The binder covered an exposed strand of signal peptidase I from Candidatus Venteria ishoeyi, together with an adjoining surface of nonpolar and charged side chains. This 71-residue minibinder laid its fourth strand alongside the target's strand and rested its helix on the neighboring surface. All structures and outcomes described here were predicted by computation, and none was measured.

Target sequence: MLLLYSGISEVTAEIILDGDLSCIDYADVRILGGNSLDPALKPGERLLFIGGYYQCNPAKTGDLVLYRWGDTKNVAKFVRGVGGDLFAVREIAPDQWRLELNGQALLNSLDGDYVLSEKRSRFIRMFARKIKKDEVLLLGDKTDGSHDSTRFGLVRVNKLAGRLFSLTRKVYKR

Starting binder sequence: LPSDAEERITYFPDGSVRVIVETPRMKVDILFREIAPKPVKVNVHANTDDDEFIDGSIEFAVNTYLAYLKQ

The two are predicted to dock like this:
């Protein structure tokens, strides 16, 4: 039996790099390992890491960042609150605590509200205040919480290792 | 990047940079263009689906471009 295989695949990708790039330490390609950014990003997604991005750029809501958790772990999370924002955690029903920013519900990538159980809400409620200029609120994309600010609170901008940019890849067979 | 990879870098008068990473079998063409005034658009075209070669080429090209910006 003779099998004919298409010979060559082509791959294209597009990356949009915004901000001031003059202060950057280095760049490399990272592969997303966890599922806390589902549904926004699936495990196995390839991302361009720009190290030191926040040395000359402010953190902005919607940024995907790499946060240095101790010496051995880095976590990828979305910036969902920045300096000057009023962060609140409000009970909207029994055992349902909603995260709010500036009087409005915080939304994930699919416009879903972040709602925590009473038990899960207790720690992050201690951080319900105006976010300081050097702080950010980091959240995964799961609306019932993940290993993010709901577990470790507001974090300082200088602990952000850098920013992650999406690679919009397409594969073509010939 | 494999040991037989060669890198070619072209700097254009408009500030664009093209980085080509090539072996006898595989080629990745990476073009950096500033969309005036910002952001920078990065276009990648590879005649292979070898993820490691593509990723390594992107890493080389982006770091080359970042170094260019610091000059």
């Amino acid at each position: 039996m003779l099998l004919l295989y298409s010979g060559i695949s082509e791959v294209t990708a597009e990356i949009i790099l915004d901000g001031d790039l003059s202060c950057i330490d280095y760049a490399d390609v990272r592969i997303l390992g966890g599922n806390s950014l589902d549904p926004a990003l699936k495990p196995g997604e390839r991302l361009l890491f720009i190290g030191g991005y926040y040395q000359c750029n402010p953190a902005k809501t919607g940024d995907l960042v790499l946060y240095r958790w101790g010496d051995t772990k880095n976590v990828a999370k979305f910036v969902r609150g920045v300096g000057g924002d009023l962060f609140a955690v409000r009970e909207i029903a029994p055992d349902q605590w909603r995260l709010e920013l500036n009087g409005q519900a915080l939304l994930n990538s699919l416009d879903g509200d972040y709602v925590l159980s009473e038990k899960r809400s207790r720690f992050i409620r201690m951080f319900a205040r105006k976010i300081k200029k050097d702080e950010v609120l980091l959240l995964g994309d799961k609306t019932d919480g993940s290993h993010d600010s709901t577990r470790f609170g507001l974090v300082r901008v200088n602990k952000l290792a850098g920013r992650l940019f999406s690679l919009t890849r397409k594969v073509y067979k010939r | 990047l494999p040991s037989d990879a060669e890198e070619r870098i072209t700097y254009f008068p408009d500030g664009s940079v093209r980085v080509i990473v090539e072996t006898p079998r595989m080629k990745v063409d990476i073009l950096f263009r500033e969309i005036a005034p910002k952001p920078v658009k990065v276009n990648v075209h590879a005649n292979t689906d070898d993820d490691e070669f593509i990723d390594g080429s992107i890493e080389f090209a982006v770091n080359t471009y970042l170094a260019y910006l610091k000059q």

Binder residues Val40, Val42, Val44, Ala46 and Thr48 made backbone hydrogen bonds with target residues Leu17, Ile15, Ala13, Val11 and Ser9, respectively. The helix ran from the target's Arg46 and Arg169, past Val29 and Ala27, to Ile24 and Leu21. Each design was compared with the baseline, the best binder so far, which at first was the starting sequence.

For the V42Q design, the predicted affinity declined sharply. In the middle of the binder's pairing strand, Val42 had hydrogen-bonded to the backbone of the target's Ile15 and packed against Ile15 and Leu17. With glutamine, no reliable arrangement of the complex emerged, so its contacts could not be described. A polar amide was probably a poor substitute for a compact, strand-favoring side chain among these hydrocarbons.

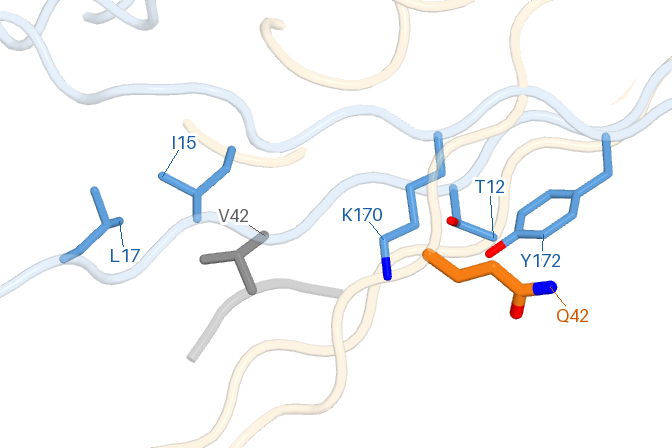
V42Q laid onto the earlier design's pose near target Ile15 and Leu17, with the old side chain gray, the new one orange and target residues blue. The close-ups each come from a single predicted structure, whose polar contacts are dashed; only those that persist from model to model count as bonds in the text.

The replacement I58R destabilized the modelled complex. Ile58, on the binder's helix, had packed against the target's Val29, whereas arginine lay against Leu167 instead. Losing the Val29 contact and bringing a charge into nonpolar surroundings, with no salt bridge to compensate, plausibly accounted for the cost.

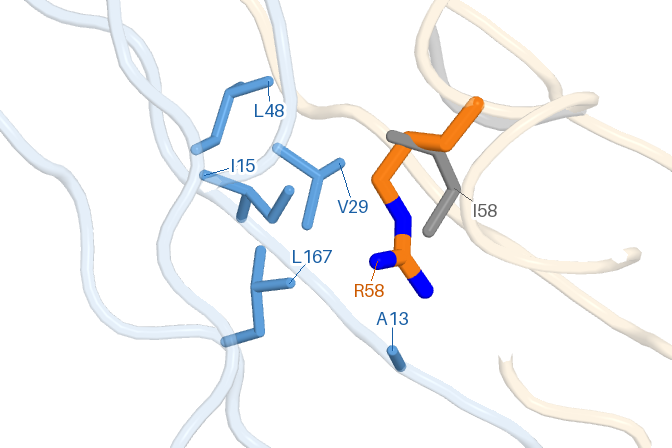
I58R with target Ala13, Ile15, Val29, Leu48 and Leu167.

In predicted binding, N43I left the binder on par with the baseline. Asn43, on the pairing strand, only grazed the target's Ala13 and Glu14, and isoleucine only grazed Ala13. Side chains alternate between the faces of a strand, so this one pointed away from those of Val42 and Val44 and apparently found little to cover. A new salt bridge elsewhere, from binder Asp55 to target Arg169, brought no evident gain.

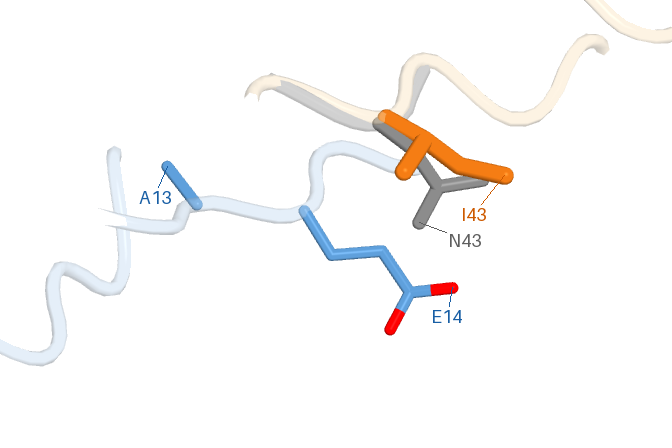
N43I beside target Ala13 and Glu14.

With N43S, computed binding held steady. Serine kept only a glancing contact with the target's Ala13. That a small polar residue served as well as asparagine or isoleucine suggested that packing at this position mattered little.

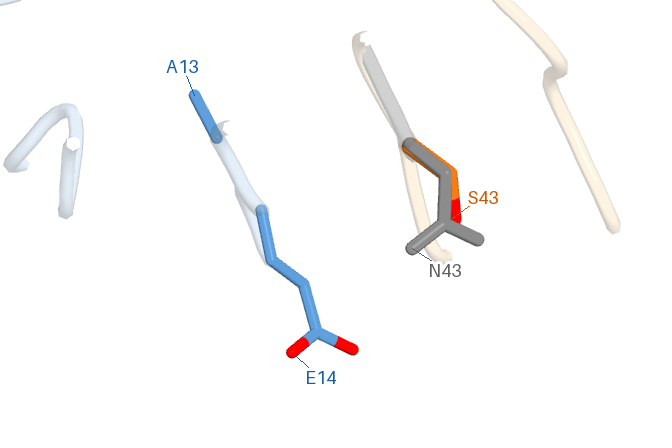
N43S beside target Ala13 and Glu14.

The L66W design was predicted to bind less strongly than the baseline. Leu66, toward the end of the binder's helix, had packed against the target's Ile24. Tryptophan kept that contact and added a hydrogen bond to the Ile24 backbone, but binder Lys70 lost its own bond to that backbone, and binder Asn63 no longer packed against target Ala27. The rigid indole seemed to have been accommodated at its neighbors' expense.

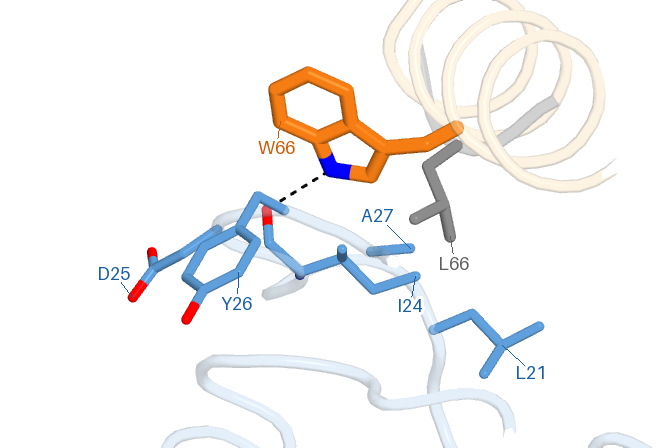
L66W with target Leu21, Ile24, Tyr26 and Ala27.

For V40I, the expected affinity stayed about the same. Like valine, isoleucine at this early position of the binder's pairing strand hydrogen-bonded to the backbone of the target's Leu17. Both residues are β-branched and suit a strand, and the extra carbon found no new packing.

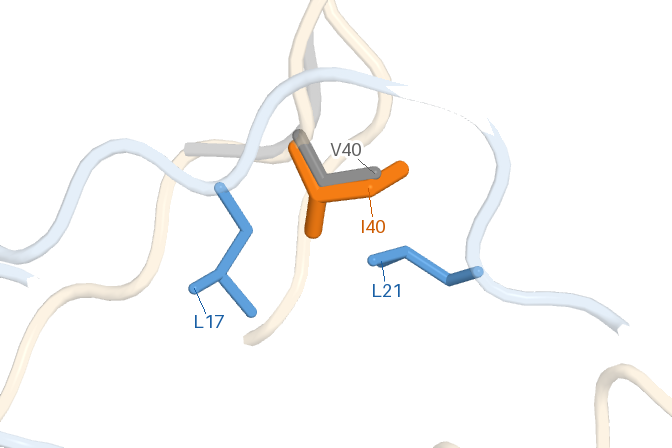
V40I near target Leu17 and Leu21.

The combination K41L+D51E left the stability of the modelled complex essentially unchanged. On the binder's strand, Lys41 had packed against the target's Glu14 and Ile16 and formed a salt bridge with Glu14; leucine kept only the packing on Glu14. Binder Pro39 also lost contact with Ile16. On the helix, Glu51 retained the packing and salt bridge that Asp51 had made with target Arg46 but lost the bridge to Arg169, which binder Asp55 took up. The Lys41 salt bridge thus appeared dispensable, although the two replacements could have offset each other.

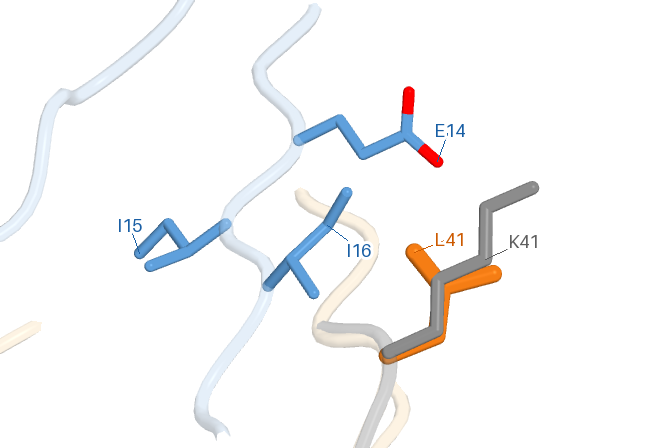
K41L with target Glu14, Ile15 and Ile16.

L66M yielded a binder predicted to match the baseline. Methionine preserved leucine's contact with the target's Ile24 and also reached Ile50, while binder Lys70 gained packing against target Ser22. The flexible chain presumably fitted where tryptophan had disturbed its neighbors, but the added contacts gave no clear advantage.

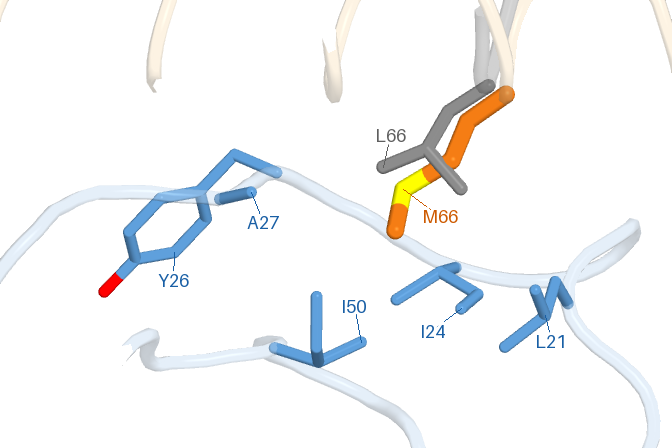
L66M with target Leu21, Ile24, Ala27 and Ile50.

Introducing A46F led to much looser binding in the prediction. Ala46, near the end of the binder's pairing strand, had hydrogen-bonded to the backbone of the target's Val11. Phenylalanine kept that bond and packed against Val11, but in the following binder loop Thr48 and Asp49 lost their hydrogen bonds to target Ser9, and Asp49 its packing there too. The ring probably pried this end of the interface apart. New contacts farther away, from binder Val40 to target Leu21 and binder Leu66 to target Tyr26, did not make up the loss.

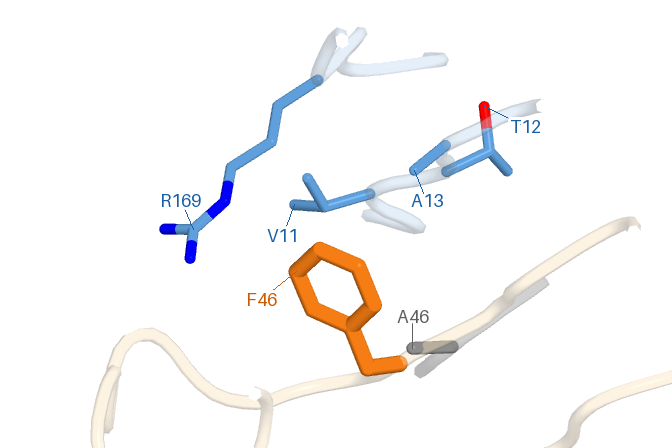
A46F with target Val11, Thr12, Ala13 and Arg169.

The N43D+E59D design was predicted to bind more strongly than the baseline, and took its place. On the binder's helix, Glu59 had packed against the target's Asp28 and Val29 and hydrogen-bonded to the Val29 backbone. The shorter aspartate kept that bond and the Asp28 contact but no longer packed on Val29. On the strand, Asp43 put a negative charge close to the target's Glu14, which would ordinarily be unfavorable. The contacts did not explain the improvement, and neither replacement could be credited alone.

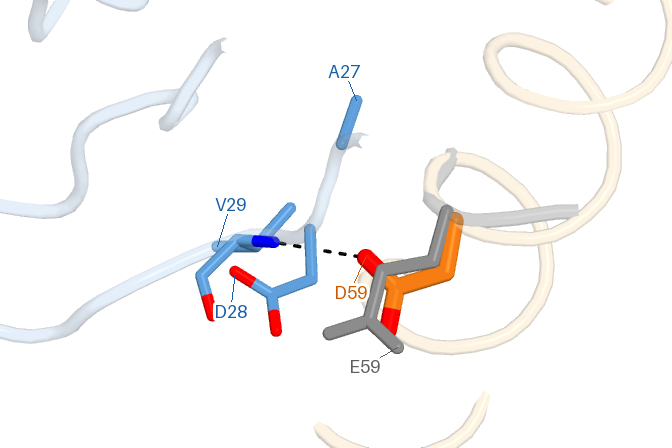
E59D with target Ala27, Asp28 and Val29.

For V44W, made on this new baseline, the computed affinity fell steeply. Val44, in the binder's pairing strand, had packed against the target's Ala13 and hydrogen-bonded to its backbone. Tryptophan kept those contacts and also reached Leu167, so no lost contact accounted for the decline. One possibility was that so large a ring strained the fit at a site suited to valine.

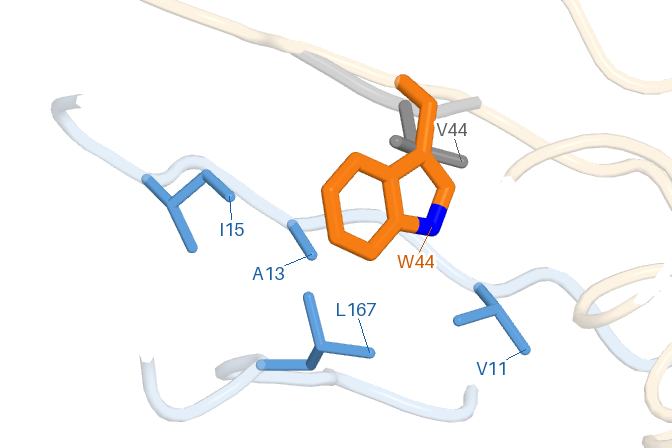
V44W with target Val11, Ala13, Ile15 and Leu167.

P39I greatly stabilized the modelled complex and was carried forward, joining N43D+E59D in the baseline. At the start of the binder's pairing strand, Pro39 had packed against the target's Ile16 and Asp18, whereas isoleucine only brushed Ile16, Leu17 and Asp18. Binder Lys41 also lost its salt bridge to target Glu14. The preceding binder residue, Lys38, however, now packed against target Gly19 and formed a backbone hydrogen bond with it. Proline restricts the backbone and lacks an amide hydrogen, so exchanging it for a strand-favoring residue probably allowed the pairing to extend.

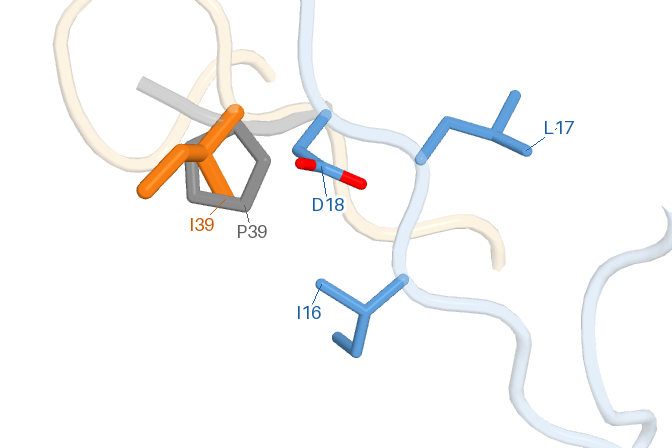
P39I with target Ile16, Leu17 and Asp18.

In expected binding, V40L was comparable to the updated baseline and was not retained. Leucine kept valine's backbone hydrogen bond to the target's Leu17 and added packing against Leu17 and Leu21. As with isoleucine, the binder had room here for a somewhat larger aliphatic residue but drew no clear benefit from it.

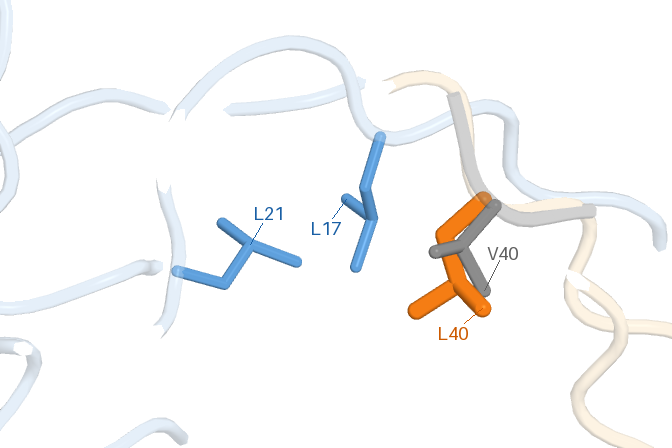
V40L near target Leu17 and Leu21.

With K38R+D59I, predicted binding remained steady. In the binder loop leading into the strand, Arg38 preserved lysine's contacts with the target's Gly19 and added packing and a salt bridge with Asp20. On the helix, Ile59 packed against target Asp28 and Val29 but could not make aspartate's hydrogen bond to the Val29 backbone. A gain and a loss might have cancelled, or both might have been minor.

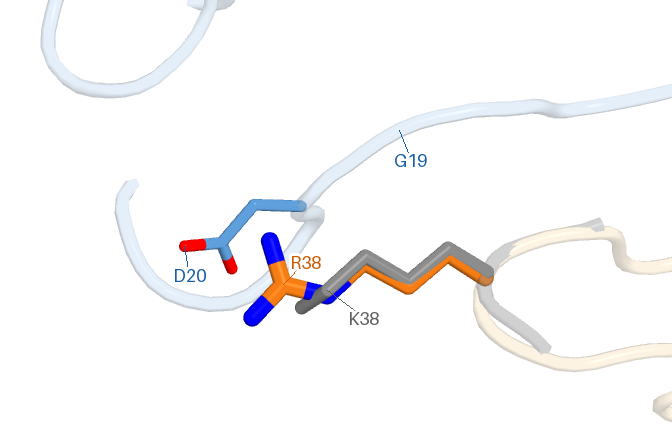
K38R beside target Gly19 and Asp20.

The K41L+I54V design was computed to bind about as strongly as the baseline. Leucine on the binder's strand again kept lysine's packing against the target's Glu14 and gave up Ile16. On the helix, shortening Ile54 to valine left it without a persistent contact, where it had rested on target Val11. Neither of the lost contacts seemed essential in this combination.

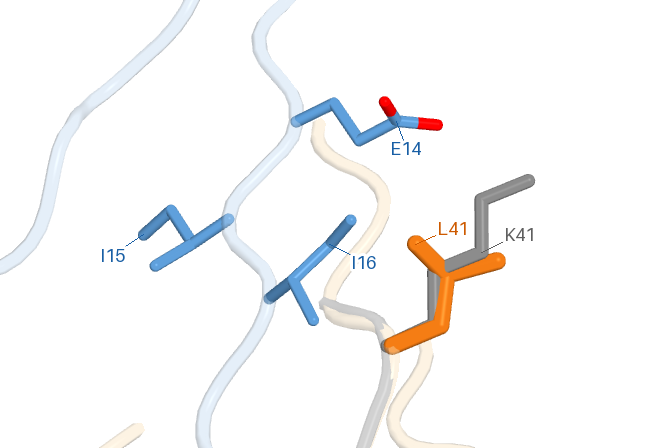
K41L near target Glu14, Ile15 and Ile16.

The best design overall carried P39I+N43D+E59D. It was predicted to bind far better than the starting binder, and its interface was modelled with confidence.

Final binder sequence: LPSDAEERITYFPDGSVRVIVETPRMKVDILFREIAPKIVKVDVHANTDDDEFIDGSIDFAVNTYLAYLKQ

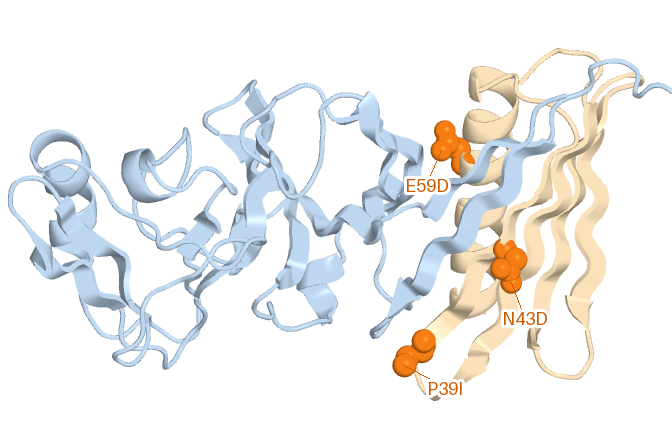
The whole final complex, with the target pale blue, the binder pale orange and the side chains that differ from the start as orange spheres.

Taken together, the predictions favored a binder whose backbone paired with the target all the way from Ser9 to Gly19. On the binder's strand, that meant isoleucine rather than proline at position 39, compact nonpolar valines at 42 and 44, and a small residue such as alanine at 46. Position 40 accepted valine, isoleucine or leucine, and positions 41 and 43 tolerated varied chemistry.

On the binder's helix, the predictions favored a nonpolar residue at 58 against target Val29, and leucine or methionine at 66 against target Ile24. The best design also kept acidic residues at 51 and 55 facing target Arg46, and an aspartate at 59 bonded to the Val29 backbone, although their separate contributions were not established. The replacements to avoid were polar or charged ones at 42 and 58 and bulky aromatics at 44, 46 and 66. Additional side-chain contacts did not by themselves improve predicted binding, and the largest gain accompanied a longer backbone pairing.